# Fitting a nanobody to an OsmC family protein

A phenylalanine is the lone aromatic residue in a patch of strands, loops and helix otherwise rich in glutamate and glutamine. That patch belongs to our target, a bacterial OsmC family protein, and the binder facing it is a 113-residue nanobody.

Target sequence: MRTESEHLQSGNKIITDAPIDNEGKGEGFSPTDLVATSLANCMLTIMGIVARRHKVNIDGTRADVEKIMGTEPRRITEIQIEFYFPGNYDSKTKTILEKAALNCPVAKSLAESLQQSIGFNFSDQV

Starting nanobody: DVQLQASGGGSVQAGGSLRLSCVASQNIFEKHSAGWYRQVPGSQRERVALINRVGTYYAGSVEGRFTISRDNAKNSIYLQMNNLKPEDSAVYYCRAYYGIGYWGQGTQVTVSS

Predicted structure:
Amino acid sequence: MRTESEHLQSGNKIITDAPIDNEGKGEGFSPTDLVATSLANCMLTIMGIVARRHKVNIDGTRADVEKIMGTEPRRITEIQIEFYFPGNYDSKTKTILEKAALNCPVAKSLAESLQQSIGFNFSDQV
Amino acid sequence: DVQLQASGGGSVQAGGSLRLSCVASQNIFEKHSAGWYRQVPGSQRERVALINRVGTYYAGSVEGRFTISRDNAKNSIYLQMNNLKPEDSAVYYCRAYYGIGYWGQGTQVTVSS
Repeated sequence: MRTESEHLQSGNKIITDAPIDNEGKGEGFSPTDLVATSLANCMLTIMGIVARRHKVNIDGTRADVEKIMGTEPRRITEIQIEFYFPGNYDSKTKTILEKAALNCPVAKSLAESLQQSIGFNFSDQV
Repeated sequence: DVQLQASGGGSVQAGGSLRLSCVASQNIFEKHSAGWYRQVPGSQRERVALINRVGTYYAGSVEGRFTISRDNAKNSIYLQMNNLKPEDSAVYYCRAYYGIGYWGQGTQVTVSS
């Protein structure tokens, strides 16, 4: 099952497909993938804003994102995100970035029953 | 703040078993997600097992052979590894979340043919 959404102001489009385990072809993001990705993107955006204000460069930060699905009911039970930063930063900067991410608007909007498990991996720590 | 101490690695012949332990400095495993990861040289860490408030989850390559468990009274999680294969050789790390994520120190598992 495929769907299309358009952002009316920009005209940009998002295509979704159901995952293979829910009658899809697995050829793109599923709706629940979008939920998980939105959390990671919100955190990256807020950290980018905060980093810029503090004159810190975090360009090249990567995120590995995984949703953990439950079955009764079928829902996201946990989103795991591992951020990999390209640099080494002092401990004040690390704390500022971590707090910014954990308090992003998407994180605050998701249901309490959806566990958010967020890791921060800096280059001096593998 | 949170410290994780992993142990139990070693050398074993293919088909053998090992049990890994991870002790946390605080009572964190009852309400927070935790798991086991492994890493071979030149690769990224791979999650092999996860325990959260809902249940347990495994990588396909270890399902049926590995079992994650927790003992909240001992602030510990465990990984029982059965029917070990040479491709299971890696450094194993425990991971836990308490506000942020914390890593344990690695413990080496070596499986000989």

Nothing here is measured in a lab: structures and outcomes alike are computed. Each variant is compared with its parent, the best design so far. Numbering runs sequentially along each chain and follows no antibody scheme; CDR1, CDR2 and CDR3 are the nanobody's variable loops.

## 1. R95Y

Problem: Is the R95Y variant a poorer binder than the parent?

Solution: Yes, it is predicted to be poorer. Arg95 in CDR3 forms a salt bridge with target Glu82, and the tyrosine variant cannot be placed reliably. Losing that charge pair is the likely cause.

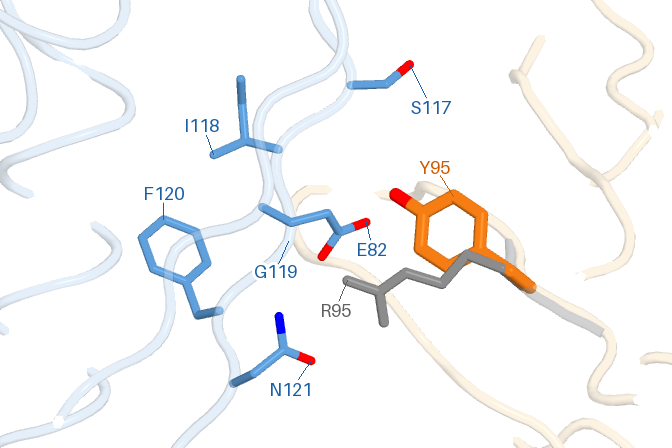
R95Y laid onto the parent's pose near target Glu82 and Phe120, with the old side chain gray, the new one orange and target residues blue. Each close-up shows one of several predicted models, with close polar atoms joined by dashes; the discussion ignores those that don't recur across predictions.

## 2. G99Q

Problem: Compared with the parent, does G99Q improve binding?

Solution: No, predicted binding is on a par, and the parent stays. Glycine and glutamine at this CDR3 position both merely graze target Leu102. Binder Arg45 loses its contact with target Val126 at no evident cost.

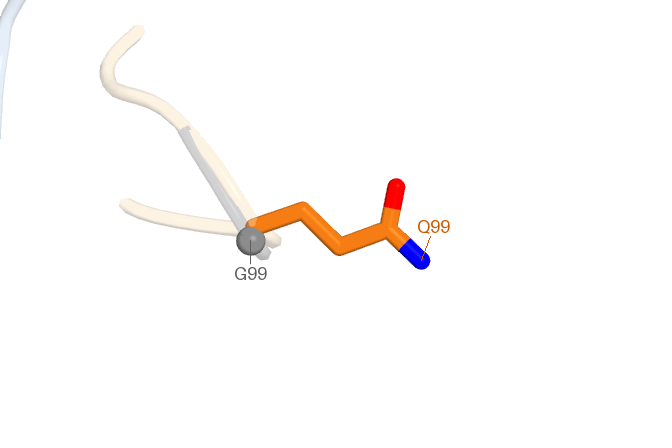
G99Q, with no target residue near enough to draw.

## 3. Y57S+R95Q

Problem: With Y57S+R95Q, would the binder hold on more firmly?

Solution: No, less firmly in the prediction, and no dependable pose emerges. In the parent, Tyr57 rests against target Ile68 and Arg95 pairs with target Glu82. Removing the charge again is a plausible cause, though the lost ring may contribute.

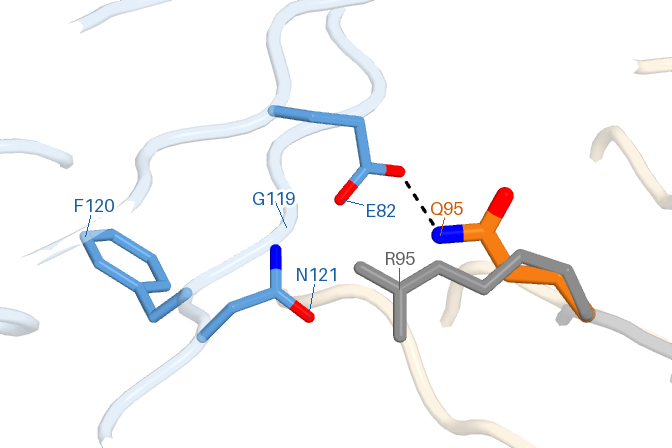
R95Q near target Glu82 and Phe120.

## 4. V54A+Y97F

Problem: Is V54A+Y97F likely to make the binder stickier?

Solution: Yes, it is predicted to be stickier and becomes the parent. Binder Ala54 keeps valine's contact with target Thr77. Binder Phe97 still lies against target Ser117 and Ile118 but gives up tyrosine's hydrogen bond to Glu82. That bond appears dispensable, although the contacts explain neither the gain nor which replacement brings it.

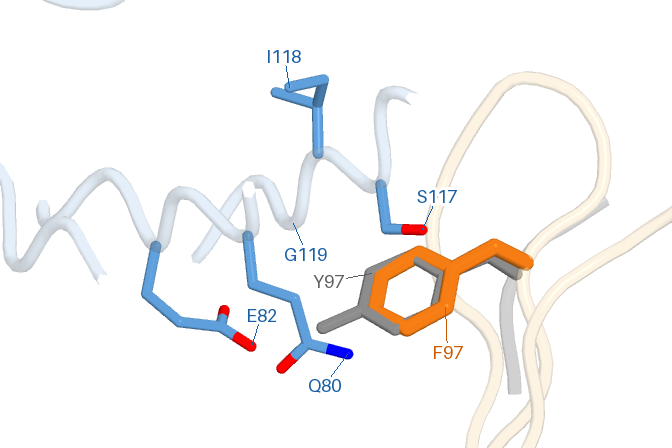
Y97F beside target Glu82, Ser117 and Ile118.

## 5. Y57N+G99M

Problem: Would Y57N+G99M help or hurt the interaction?

Solution: It is predicted to hurt badly, leaving no reliable pose. In this parent, Tyr57 has no steady partner and Gly99 only brushes target Leu102 and Ile118, so the contacts do not explain so large a drop.

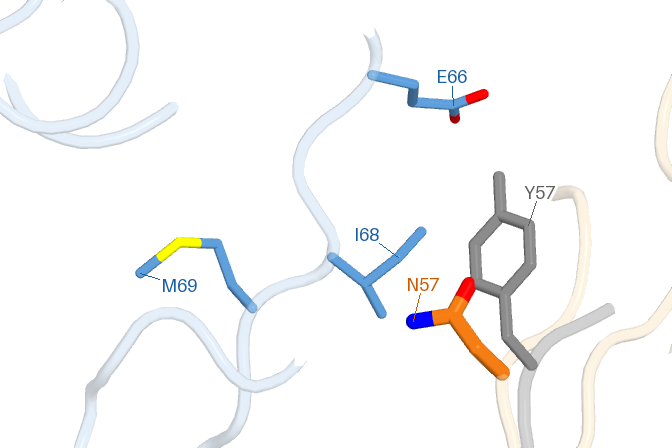
Y57N near target Glu66, Ile68 and Met69.

## 6. F97W+Y98K

Problem: Is the interaction likely to be reinforced by F97W+Y98K?

Solution: Yes, the modelled interaction is stronger, and both replacements carry forward. Binder Trp97 keeps the contacts with target Ser117 and Ile118 and also reaches Gln80. Binder position 98 has no steady contact before or after. The broader ring plausibly covers the strands better, but its effect is not isolated.

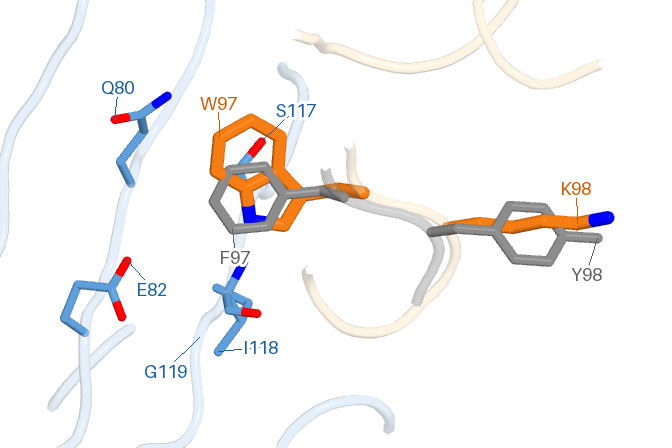
F97W+Y98K near target Gln80, Ser117 and Ile118.

## 7. R95K+W97T

Problem: Is the R95K+W97T variant a poorer binder than the parent?

Solution: Yes, it is predicted to be far poorer. Binder Lys95 preserves the salt bridge with target Glu82, but Thr97 touches only target Ser117. Binder Gly101 also loses its backbone hydrogen bond to target Ile118, and binder Ile100 leaves target Glu98. Charge alone seems insufficient to seat CDR3.

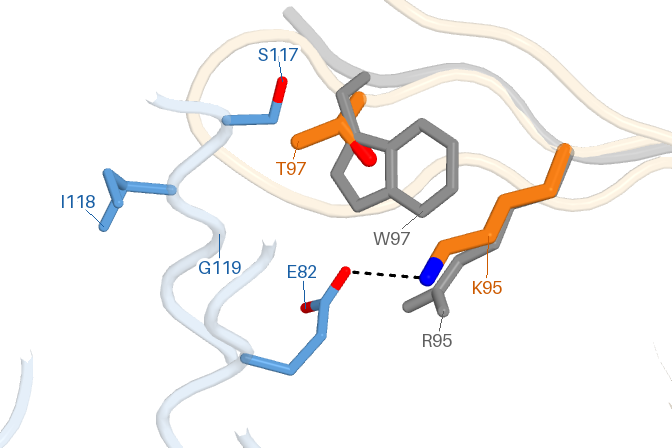
R95K+W97T near target Glu82, Ser117 and Ile118, with the parent laid onto the new pose.

## 8. L50P+W97P

Problem: Does L50P+W97P improve binding over the parent?

Solution: No, predicted binding falls sharply, with no trustworthy placement. The parent's Leu50 meets target Ile68, while its Trp97 covers target Gln80, Ser117 and Ile118. Proline offers less packing surface and lacks a backbone NH, so either replacement could disturb both contacts and fold.

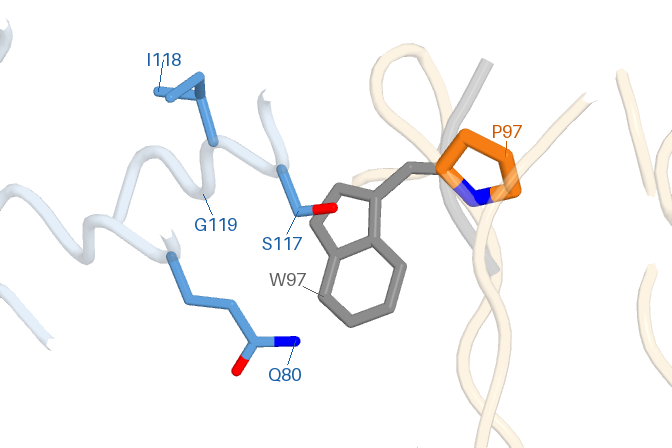
W97P laid onto the parent's pose beside target Gln80, Ser117 and Ile118.

## 9. S33L+R53S

Problem: Would S33L+R53S give the binder a firmer hold?

Solution: No, the computed hold is much weaker and the pose uncertain. The parent's Ser33 hydrogen-bonds to target Glu78 and Gln115, and its Arg53 engages target Gln115 and the Glu112 backbone. Leucine has no hydroxyl and serine lacks arginine's reach, so this polar network probably unravels.

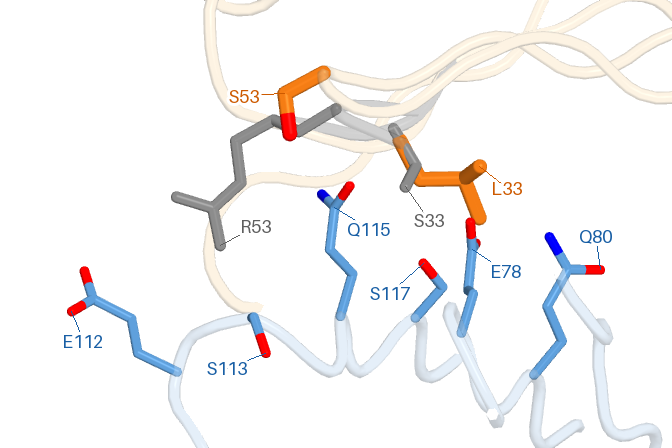
S33L+R53S laid onto the parent's pose near target Glu78, Glu112 and Gln115.

## 10. N52Y+R53L

Problem: Is N52Y+R53L likely to make the binder stickier?

Solution: No, it is predicted to be far less sticky, with no convincing pose. The parent's Asn52 hydrogen-bonds to target Thr77 and Glu78. Tyrosine may be too bulky there, and leucine cannot reproduce the bond from binder Arg53 to the target's Glu112 backbone. Either could be responsible.

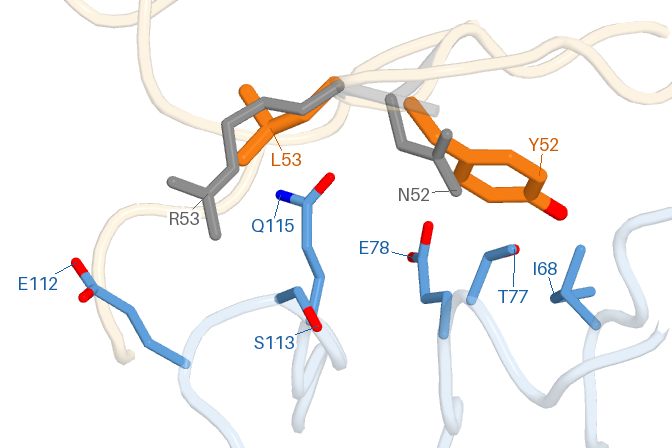
N52Y+R53L laid onto the parent's pose near target Thr77, Glu78 and Glu112.

## 11. H32Y

Problem: Would H32Y help or hurt the interaction?

Solution: It helps in the prediction, and this variant becomes the parent. Like histidine, Tyr32 in CDR1 only skims target Gln115, but its neighbor Lys31 gains a backbone hydrogen bond to that glutamine. The benefit may be indirect, coming from how the loop sits.

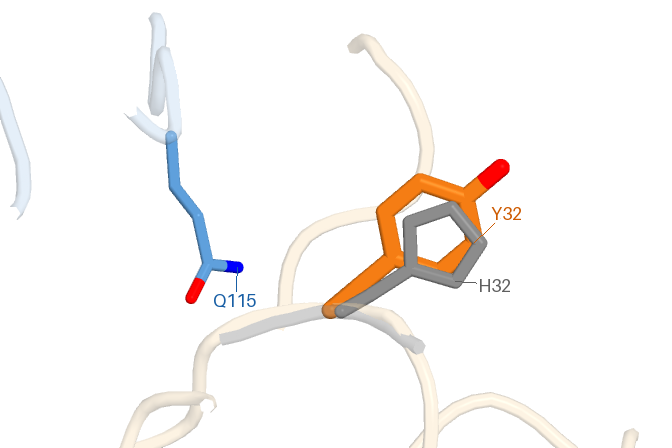
H32Y beside target Gln115.

## 12. K31G+W97Y

Problem: Is K31G+W97Y likely to reinforce the interaction?

Solution: No, it is predicted to undermine it severely. Binder Gly31 loses the backbone bond to target Gln115, perhaps through added flexibility. Binder Tyr97 hydrogen-bonds to target Glu82 and keeps Ser117, but no longer covers Gln80 or Ile118. The new bond apparently cannot offset the combined losses.

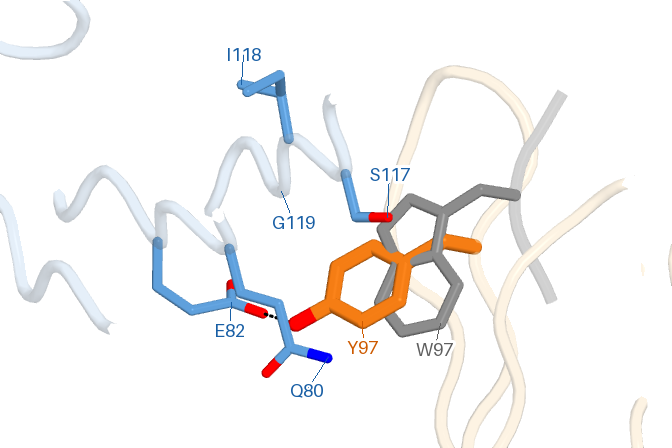
W97Y among target Gln80, Glu82, Ser117 and Ile118.

## 13. L50R

Problem: Is the L50R variant a poorer binder than the parent?

Solution: Yes, it is computed to be much poorer and finds no reliable pose. Leu50, in the nanobody framework, makes a hydrophobic contact with target Ile68. Despite the target's nearby glutamates, a long, charged side chain seems to fit badly here.

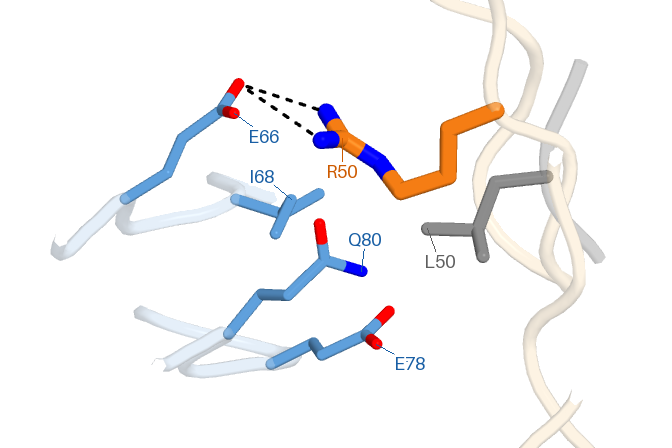
L50R near target Glu66, Ile68 and Glu78.

## 14. N52H+I100N

Problem: Set against the parent, does N52H+I100N bind better?

Solution: No, predicted binding declines steeply, and the placement is uncertain. Histidine may disrupt the bonds from binder Asn52 to target Thr77 and Glu78. Meanwhile, a polar amide replaces binder Ile100, which nestles against target Glu98 and Phe120, the site's lone aromatic. The two effects cannot be separated.

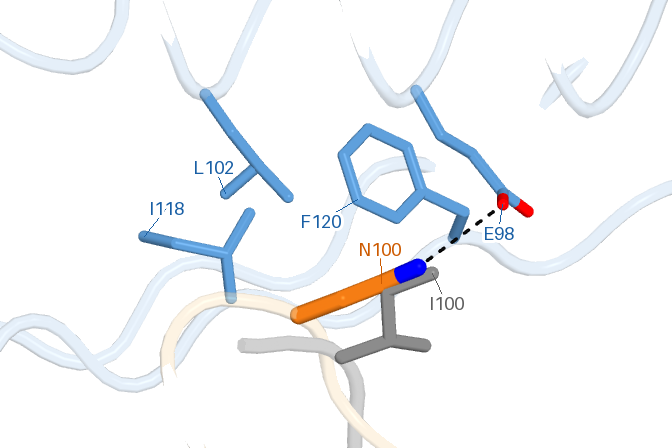
I100N near target Glu98, Leu102 and Phe120.

## 15. L50N

Problem: With L50N, would the binder grip the target more firmly?

Solution: No, far less firmly, according to the prediction. Binder Asn50 still touches target Ile68 and adds hydrogen bonds to Glu78 and Gln80. Binder Tyr37 also gains a bond to target Gln80, while binder Ser33 loses its bond to target Gln115. Burying a polar group means stripping away its water, which may cost more than the new bonds repay.

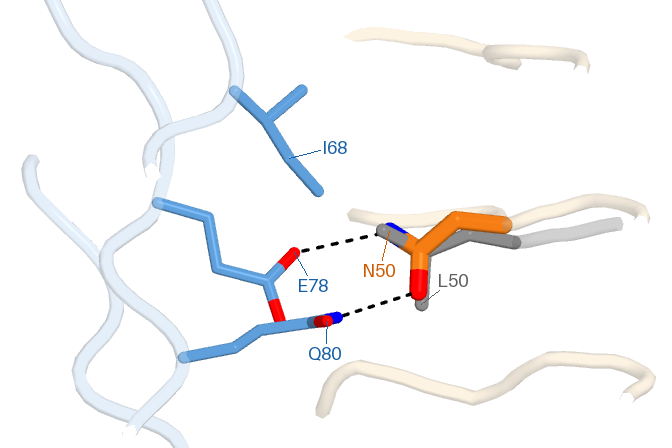
L50N beside target Ile68, Glu78 and Gln80.

## 16. I100E

Problem: Is I100E likely to make the binder stickier?

Solution: No, it is expected to be less sticky. Binder Glu100 still lies against target Phe120, but brings a negative charge close to target Glu98, where isoleucine simply packs. Repulsion is the likely explanation.

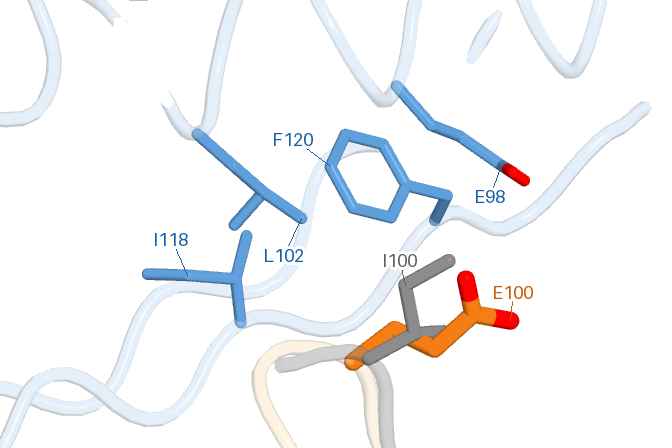
I100E beside target Glu98 and Phe120.

## 17. Y57R+I100L

Problem: Would Y57R+I100L help or hurt the interaction?

Solution: It hurts the modelled interaction greatly. Binder Arg57 still touches target Ile68 but lacks the hydrogen bond this parent's Tyr57 makes to target Thr77. Binder Leu100 retains isoleucine's partners. Elsewhere, binder Gly99 gains a backbone bond to target Ile118, but binder Lys31 and Arg53 lose theirs to target Gln115, and binder Asn52 loses its bond to Thr77. Either replacement may be shifting the wider interface.

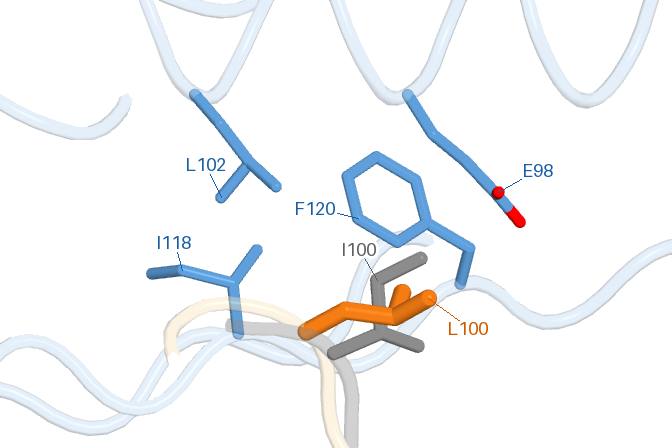
I100L near target Glu98, Ile118 and Phe120.

## What this target wants

The best design is variant 11, which carries H32Y+V54A+Y97W+Y98K relative to the start. It is predicted to bind far better than the starting nanobody, with moderate confidence in the modelled interface.

Final nanobody: DVQLQASGGGSVQAGGSLRLSCVASQNIFEKYSAGWYRQVPGSQRERVALINRAGTYYAGSVEGRFTISRDNAKNSIYLQMNNLKPEDSAVYYCRAWKGIGYWGQGTQVTVSS

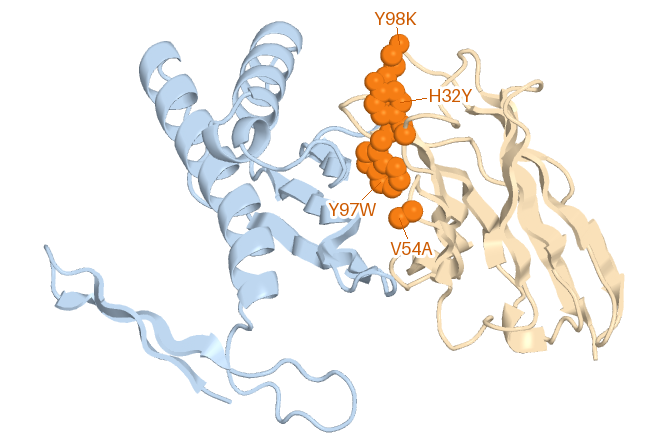
The final complex, with the target pale blue, the binder pale orange and side chains that differ from the start as orange spheres.

In CDR3, the predictions favor a positive charge at 95 facing target Glu82, a broad aromatic at 97 over target Gln80, Ser117 and Ile118, and a hydrophobic isoleucine at 100 against target Glu98 and Phe120. Binder Gly101 pairs backbone to backbone with target Ile118.

In the framework, they favor nonpolar Leu50 against target Ile68. Binder Arg47, never varied, pairs with target Glu66. In CDR1 and CDR2, they favor Tyr32 and keeping Ser33, Asn52, Arg53 and Tyr57, which together hydrogen-bond to target Thr77, Glu78, Glu112 and Gln115. Support for those four binder residues, as for Trp97, comes only from paired replacements.

The predictions argue against removing the binder's charge at 95, shrinking 97, placing an acid at 100, or making 50 polar or charged, even when a replacement brings extra hydrogen bonds.